Redesigning a binder for a bacterial anion transporter domain, one step at a time

The target is a sodium-independent anion transporter from Actinomycetes; the sequence used here may be only one domain of it.

Target sequence: MIVLRVEGGIYFANADRIRSTVRSAVGREGAAAVVIDAETVPFVDVSAVRMLNELAEELEAWGVRLLLAGDVGQVRDVLRTAEARAELRHVYPTVQAAVDAARTGP

Starting binder, 90 residues: MKSKLGTELLPVSNVEAIITVRNLDTGRERVSIFSKEDDEPVVLEYDSKDDVRVVENENGNIVVEHPESLDVEVAVDEDGNRVLRFVPPQ

Here is the predicted structure of the unmutated complex.
């Protein structure tokens, strides 16, 4: 189980950094799930949602779940508007809640 | 009561991204600090139980704070990134 935290917004300028960091972490450590901690993320733009969708598809092909956690209503609104994948539209209220959900399986 | 040390890494204005990966199974953390000027990040590695923190100081710099009791090892990983490892003294 991997928890990834980003300080600041998730947007086009850092999307590739986030994706490459997740890929490297999963490849190095072999996690069954990745939780993105969005508590320190004030906003997400549409291009970042596209990146998150692509990442979720890639991780699914590896048998790895991608979950989001954080109490940011604007992030949830952007995810819905940008047609995020269903698993990303359920933003968990806390990191612990996401971890618990990932440990109990699909 | 433990004393802490701080190592200045780069100005906040030069930070592109700070990304922390925590492995809940091993307890290891890896922080990658990407700058706007360099393609290679500064990487920190430590045990999540250790009191290692990345903070902004009063001068507007990103600083890694750690207990004096930890040693700092400098290494280079397979991708050529400089890695600071915070370890118990030998």

The structures are models, and every effect on binding described below is a computed estimate of how good the interface looks, not a laboratory measurement.

The first step makes four replacements in the starting design, which serves as the current lead: E16D, A17N, R22A and R28W. The first three sit on the binder's strand 3. There, Glu16 forms a salt bridge with the target's Arg17, Ala17 only brushes the target's Asn14, and Arg22 pairs backbone to backbone with the target's Val3. Arg28, on strand 4, has no lasting contact. The new version is predicted to bind about as tightly as the lead, so none of the four is kept. Asp16 holds the salt bridge and adds a hydrogen bond to the target's Tyr11, Asn17 hydrogen-bonds to the target's Asn14 and Arg17, and Trp28 lies against the target's Ala25, Arg28 and Glu29. However, the binder's Asn23 and Leu24 each lose some packing, which may offset these gains.

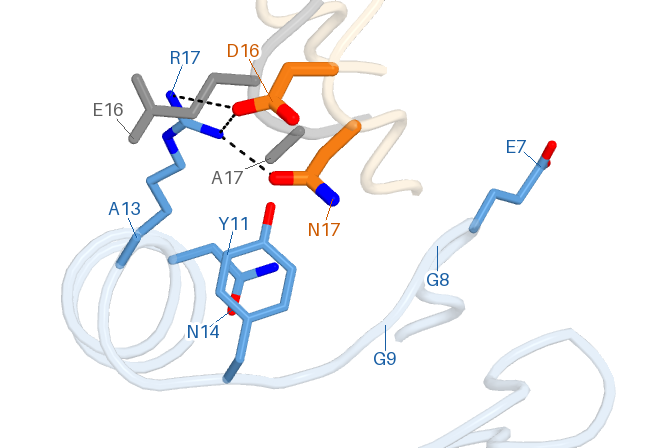
E16D and A17N in close-up, with the old side chains in gray, the new ones in orange and target residues including Tyr11, Asn14 and Arg17 in blue. Throughout, dashed lines are the polar contacts of just the one model drawn; only those that persist from model to model count as bonds in the text.

The second step tries T20D, R22L, R30I and D38A. Thr20 and Arg22 on strand 3 both pair through their backbones, with the target's Arg5 and Val3. Arg30 on strand 4 sits near the target's Arg28, a meeting of like charges, and Asp38, in a loop, comes only loosely near the target's Arg17. Together the four are predicted to bind more weakly, and the lead stands. Asp20 does gain a salt bridge with the target's Arg5, and both backbone pairings survive. Ile30 and Ala38 make no lasting contact. The contacts do not explain the loss well; giving up an acidic group near the target's Arg17 may be part of it.

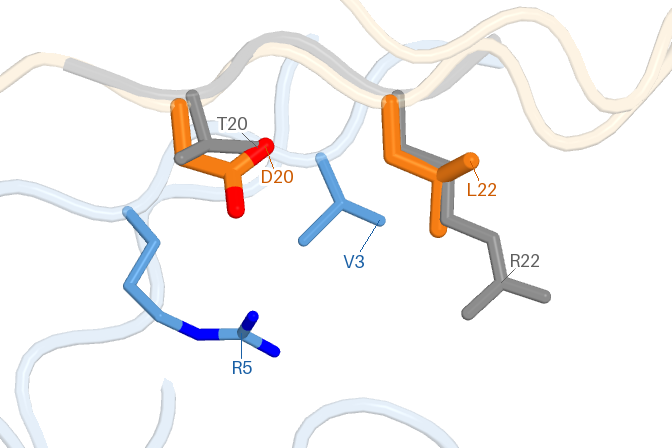
T20D and R22L beside the target's Val3 and Arg5.

Next comes a single replacement, S32E, on strand 4, where Ser32 has no steady partner on the target. The model puts its binding level with the lead's, so Ser32 stays. Glu32 reaches a hydrogen bond with the target's Thr21, but one extra polar contact, probably exposed to water, may add little.

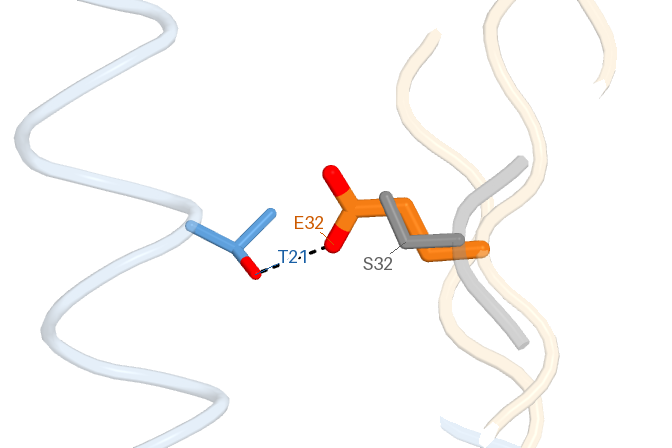
S32E beside the target's Thr21.

The following step combines I19D, L24N, R30D and F34Q. Ile19, on strand 3, packs against the target's Leu4, Arg17, Ile18 and Thr21. Leu24, in the loop just after that strand, pairs with the backbone of the target's Met1 and packs on Met1, Val3 and Val99. Arg30 lies near the target's Arg28, and Phe34 on strand 4 rests on the target's Arg17. This set is predicted to bind much more weakly and is dropped. Asp19 forms a salt bridge with the target's Arg17, but the binder's Glu16 loses its own. Asn24 no longer packs on Val99, while Asp30 and Gln34 find no steady contact. Three greasy side chains have become polar, and the likely cost is lost hydrophobic contact, though the set cannot say which replacement hurts most.

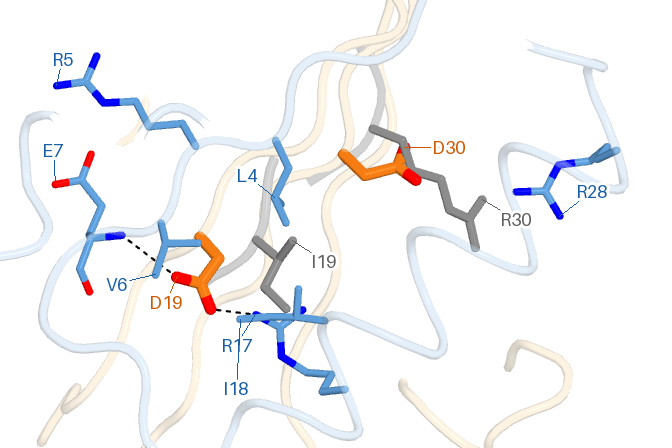
I19D and R30D, with target residues including Leu4, Arg17, Ile18 and Arg28.

A gentler mix follows: I19V, V21I, R22K and R28K. Ile19 has the contacts just described, Val21 packs on the target's Leu4 and Ala25, Arg22 pairs with Val3 through its backbone, and Arg28 is free of the target. The result is predicted to bind as tightly as the lead, no more, and is not adopted. Val19 keeps only the contact with Leu4, whereas Ile21 adds Thr21 to its neighbors. Glu16 trades its salt bridge for a hydrogen bond to the target's Tyr11 and packing on Asn14. Each replacement preserves the general character of the side chain it replaces, which may be why the balance hardly moves.

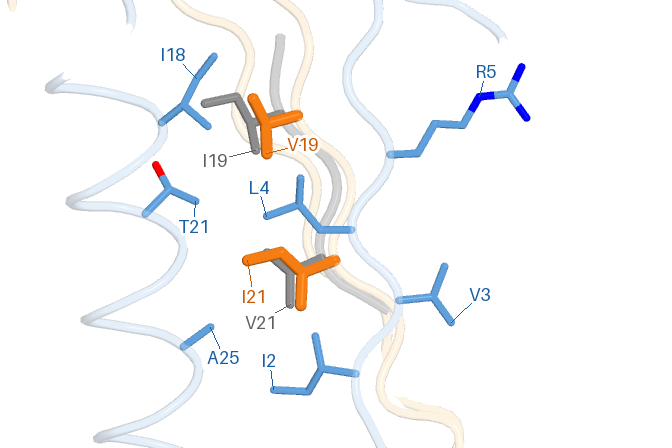
I19V and V21I among target residues including Leu4, Ile18, Thr21 and Ala25.

P89A changes a loop residue near the binder's tail that has no steady contact with the target. Predicted binding is unchanged, and Pro89 remains. Ala89 makes no contact either, so a flat result is what one would expect.

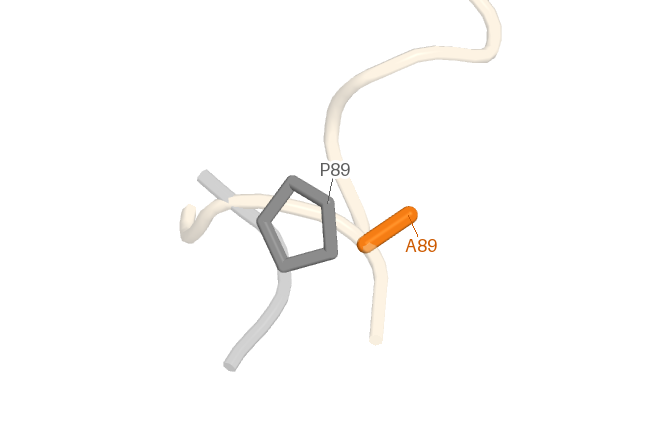
P89A, with no target residue close enough to be drawn.

Four neighbors on strand 3 change in the next step: I18Y, I19Q, V21M and R22Y. Ile18 pairs with the backbone of the target's Glu7 and packs on it; Ile19, Val21 and Arg22 have the roles already described. The combination is predicted to bind more weakly, so the lead is unchanged. The backbone pairings of positions 18 and 22 persist, Met21 gains contact with the target's Ile2, and Tyr22 packs on Val3. Gln19, however, swaps all of its predecessor's packing for one hydrogen bond to Thr21, and the binder's Asn23 no longer packs on Glu29. Putting a polar group at a greasy position is a plausible cost, but the set does not isolate it.

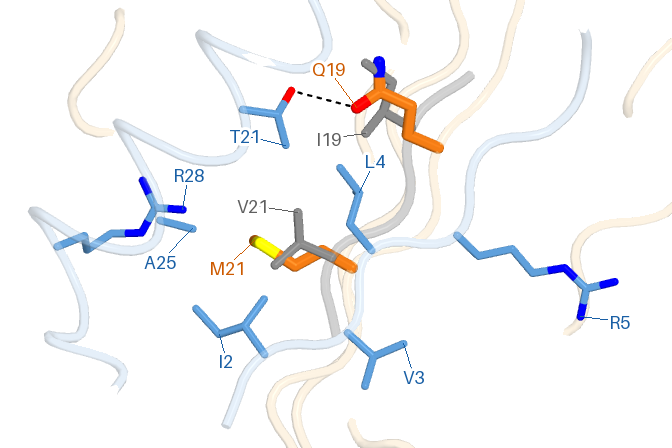
I19Q and V21M, with target residues including Ile2, Leu4, Thr21 and Ala25.

F34W is tried alone. Phe34, on strand 4, packs on the target's Arg17. With tryptophan there, the design is predicted to bind more tightly, and F34W is carried forward into a new lead. Trp34 rests on the same arginine. The larger aromatic surface probably makes a better partner for that long, positively charged side chain.

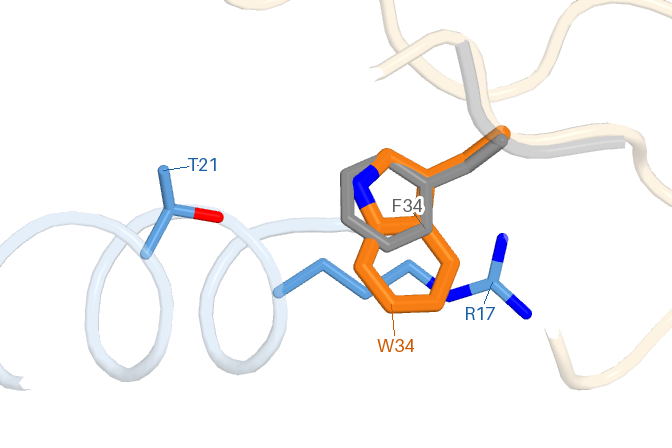
F34W beside the target's Arg17 and Thr21.

From this new lead, one step makes E16L, I19F, R22V and L24M. In the lead's model, Glu16 now hydrogen-bonds to the target's Tyr11, and its backbone does so to Asn14. Ile19 packs on Leu4, Ile18 and Thr21, Arg22 pairs with Val3, and Leu24 covers Met1, Val3 and Val99. The four together are predicted to bind more weakly and are set aside. Leu16 packs on the target's Arg17 but cannot offer it a charge. Phe19 reaches Val6 and Arg17 yet gives up Leu4, the binder's Val21 loses Leu4 as well, and Met24 loses Val99. The poorer fit around Leu4 may be one cause among several.

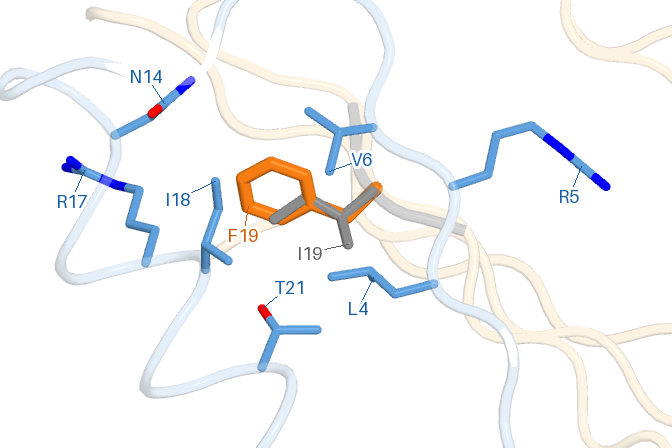
I19F, with target residues including Leu4, Val6, Arg17, Ile18 and Thr21.

E16D now returns as a lone replacement in the current lead, where Glu16 has the hydrogen bonds to Tyr11 and Asn14 just noted. This time it is predicted to bind more weakly, and Glu16 is retained. Asp16 gains a salt bridge with the target's Arg17 but loses both hydrogen bonds. The shorter side chain perhaps cannot serve both sets of partners here.

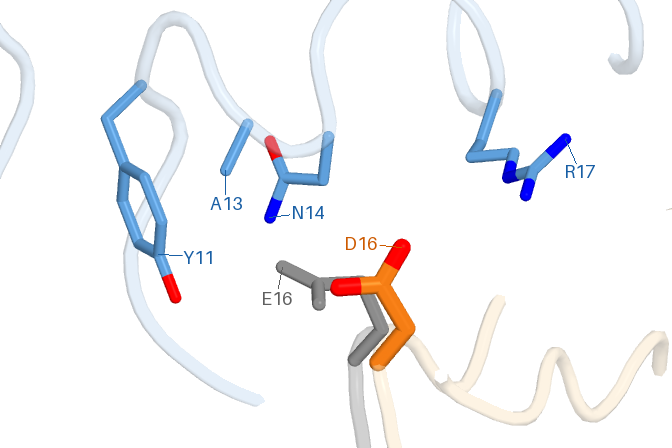
E16D near the target's Tyr11, Asn14 and Arg17.

The next set is I19V, V21L, R22Y and N23G. Asn23, near the end of strand 3, both hydrogen-bonds to and packs on the target's Glu29; the other three keep their familiar places. Predicted binding falls sharply, and the lead holds. Val19, Leu21 and Tyr22 all find contacts, with Tyr22 adding a hydrogen bond to the target's Arg5. Gly23 has no side chain to hydrogen-bond with Glu29 and merely skims it. That loss is a reasonable suspect, though unproven in a group of four.

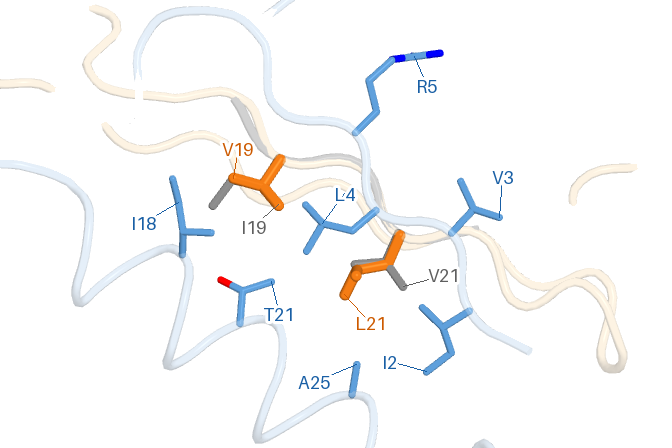
I19V and V21L, with target residues including Ile2, Leu4, Thr21 and Ala25.

Four scattered replacements come next: E8P in a loop, A17V on strand 3, I62L on strand 7 and D71T on strand 8. Only position 17 lies at the interface, where Ala17 lightly touches the target's Asn14. The group is predicted to bind more tightly than the lead, and all four are carried forward. Val17 comes loosely near Val6, Glu7, Gly8 and Asn14, while the others still touch nothing. A little more greasy surface at position 17 may help, but the contacts do not account for the gain, and no single replacement can claim it.

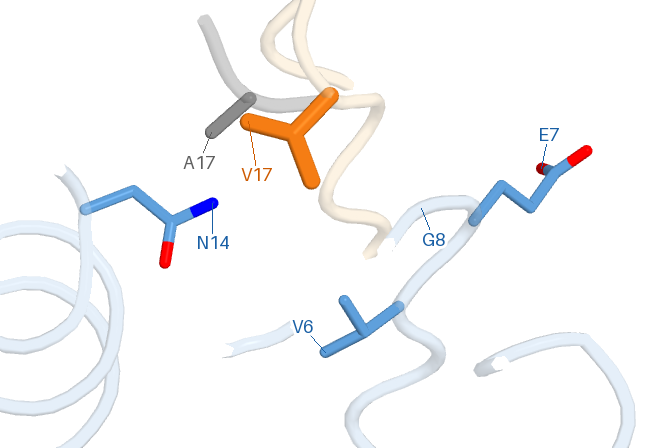
A17V beside the target's Val6, Glu7, Gly8 and Asn14.

On the updated lead, T20L, V21M, L24Y and D79Q are made together. Thr20 pairs with the backbone of Arg5, Val21 packs on Leu4, Leu24 packs on Met1, Val3 and Val99, and Asp79, in a loop, forms a salt bridge with the target's Arg28. The new version is predicted to bind far more weakly and is rejected. On paper it gains contacts: Leu20 packs on Arg5 and Glu7, Met21 on Thr21 and Ala25, and Tyr24 keeps all its predecessor's neighbors. Gln79, being uncharged, exchanges the salt bridge for a hydrogen bond to Ser24. That lost charge pairing may contribute, but it hardly seems enough to explain so large a drop.

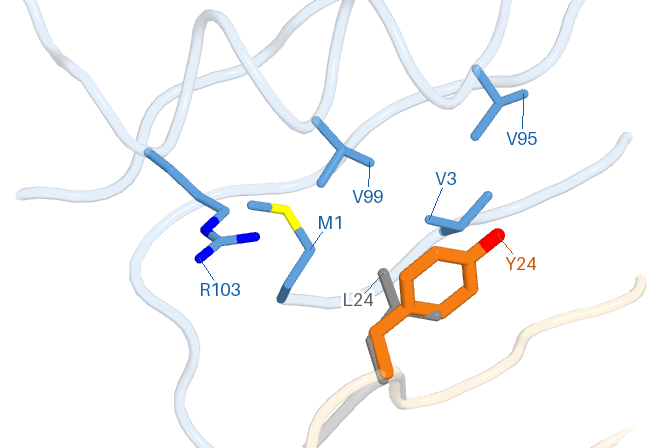
L24Y, with target residues including Met1, Val3, Val99 and Arg103.

Another group of four is E16Y, N23S, D25E and E78F. Glu16 hydrogen-bonds to Tyr11, Asn23 engages Glu29, Asp25 hydrogen-bonds to the backbone of Met1, and Glu78, in a loop, makes a salt bridge with the target's Arg28. Here too the predicted binding is much weaker, and nothing is kept. Tyr16 packs broadly, on Tyr11, Ala13, Asn14 and Arg17, while Ser23 and Glu25 preserve their hydrogen bonds. Phe78 has no steady contact. Two acidic side chains have gone from a neighborhood containing the target's Arg17 and Arg28, which is a likely cost.

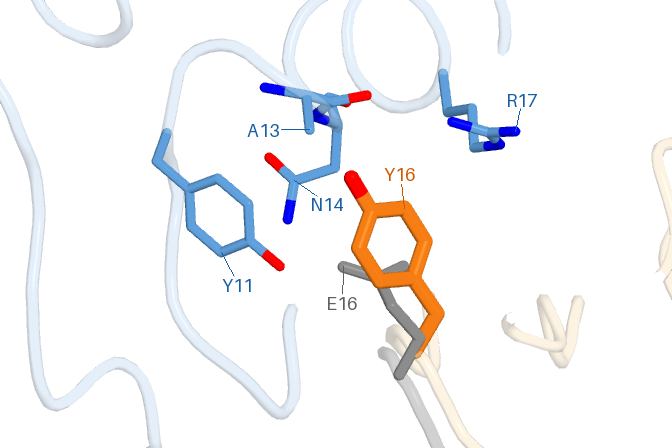
E16Y beside the target's Tyr11, Ala13, Asn14 and Arg17.

N23V tests position 23 by itself, removing the side chain that hydrogen-bonds to and packs on the target's Glu29. It is predicted to bind far more weakly, so Asn23 stays. The modelled binder also settles differently on the target, with Val23 now pairing with the backbone of Glu7 and packing on Gly8. Valine cannot hydrogen-bond through its side chain, so the original arrangement has probably lost an anchor.

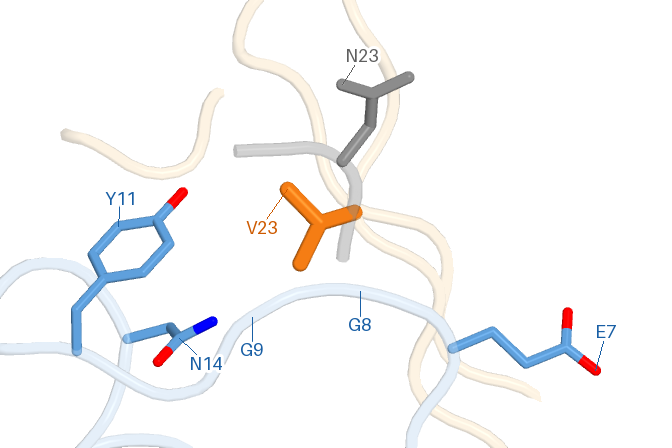
N23V, with the old binder laid onto the new pose and target residues including Glu7, Gly8 and Asn14.

E16D is made alone once more, now in a lead that carries Val17 and its three companions. Glu16 has a hydrogen bond to the target's Tyr11. In this setting the aspartate is predicted to bind more tightly, and E16D joins the lead. Asp16 hydrogen-bonds to both Tyr11 and Asn14, packs on Asn14 and forms a salt bridge with Arg17, while the backbones of the binder's Ser35 and Asp38 also hydrogen-bond to Arg17. Here the shorter acid appears able to satisfy its polar and charged neighbors together.

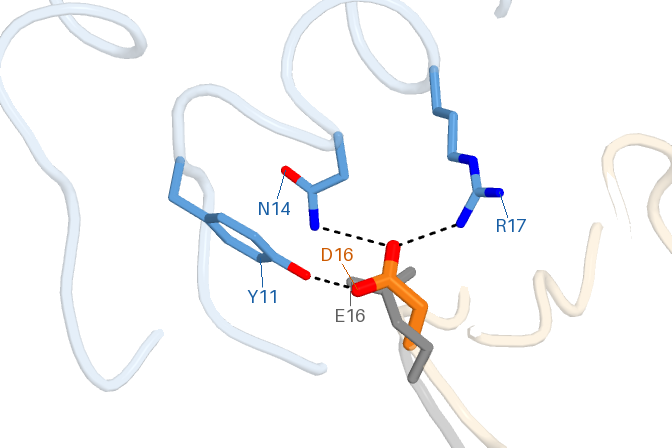
E16D beside the target's Tyr11, Asn14 and Arg17.

V17F replaces the valine that sits loosely near Val6, Glu7, Gly8, Gly9 and Asn14. Predicted binding is essentially the same, and Val17 is kept. Phe17 packs on Asn14, Arg17 and Ile18, but Asp16 loses its salt bridge with Arg17 and the binder's Asn23 stops packing on Glu29. The larger ring's gains may be cancelled by those losses.

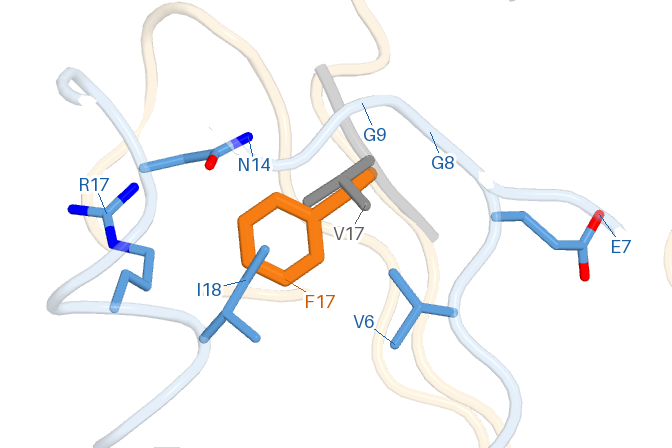
V17F, with target residues including Gly8, Asn14, Arg17 and Ile18.

The best design overall is therefore the lead with F34W, E8P, A17V, I62L, D71T and E16D, which is predicted to bind far more tightly than the starting design.

Best design: MKSKLGTPLLPVSNVDVIITVRNLDTGRERVSIWSKEDDEPVVLEYDSKDDVRVVENENGNLVVEHPESLTVEVAVDEDGNRVLRFVPPQ

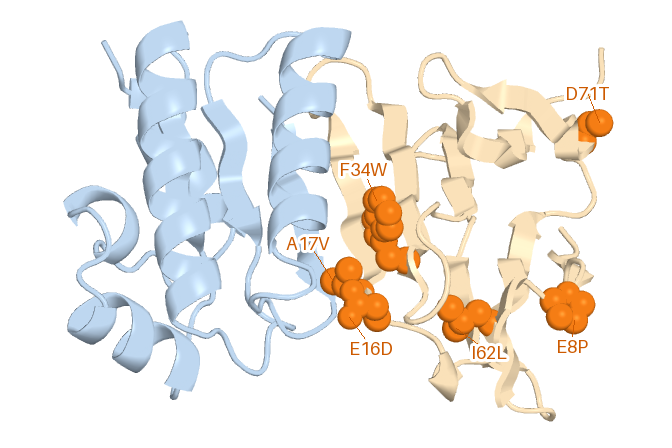
The whole complex, with the target in pale blue, the binder in pale orange and the side chains that differ from the start as orange spheres.

What does this target want from a binder? The predictions favor an edge strand laid along the target's own, with binder residues 18, 20, 22 and 24 pairing backbone to backbone with Glu7, Arg5, Val3 and Met1. Those pairings survive most side-chain replacements, so they do not by themselves secure a good result.

Between them, positions 19 and 21 favor modest greasy side chains such as isoleucine and valine, facing Leu4, Ile18, Thr21 and Ala25. Aspartate and glutamine at 19 appear only in weaker sets, as does phenylalanine. Leucine at 24 suits Met1, Val3 and Val99, and asparagine, methionine and tyrosine there also appear only in weaker sets. None of these was tested alone, so they are cautions, not rules.

The clearer lessons come from single replacements. Position 23 wants a side chain that can hydrogen-bond to Glu29, and valine is a poor substitute. Position 34 favors a broad aromatic, tryptophan over phenylalanine, against Arg17. Position 16 favors an acid facing Tyr11, Asn14 and Arg17, but whether aspartate beats glutamate depends on the surroundings: it does so with the later set containing Val17, and not before. At 17, valine and phenylalanine come out about equal.

Acids at 78 and 79 suit the target's Arg28, although their loss was seen only within larger sets. Best avoided, on present evidence, are trading greasy contacts for lone polar ones, stripping negative charge from around the target's arginines, and judging a replacement by its count of new contacts, since several well-packed variants are still predicted to bind more weakly.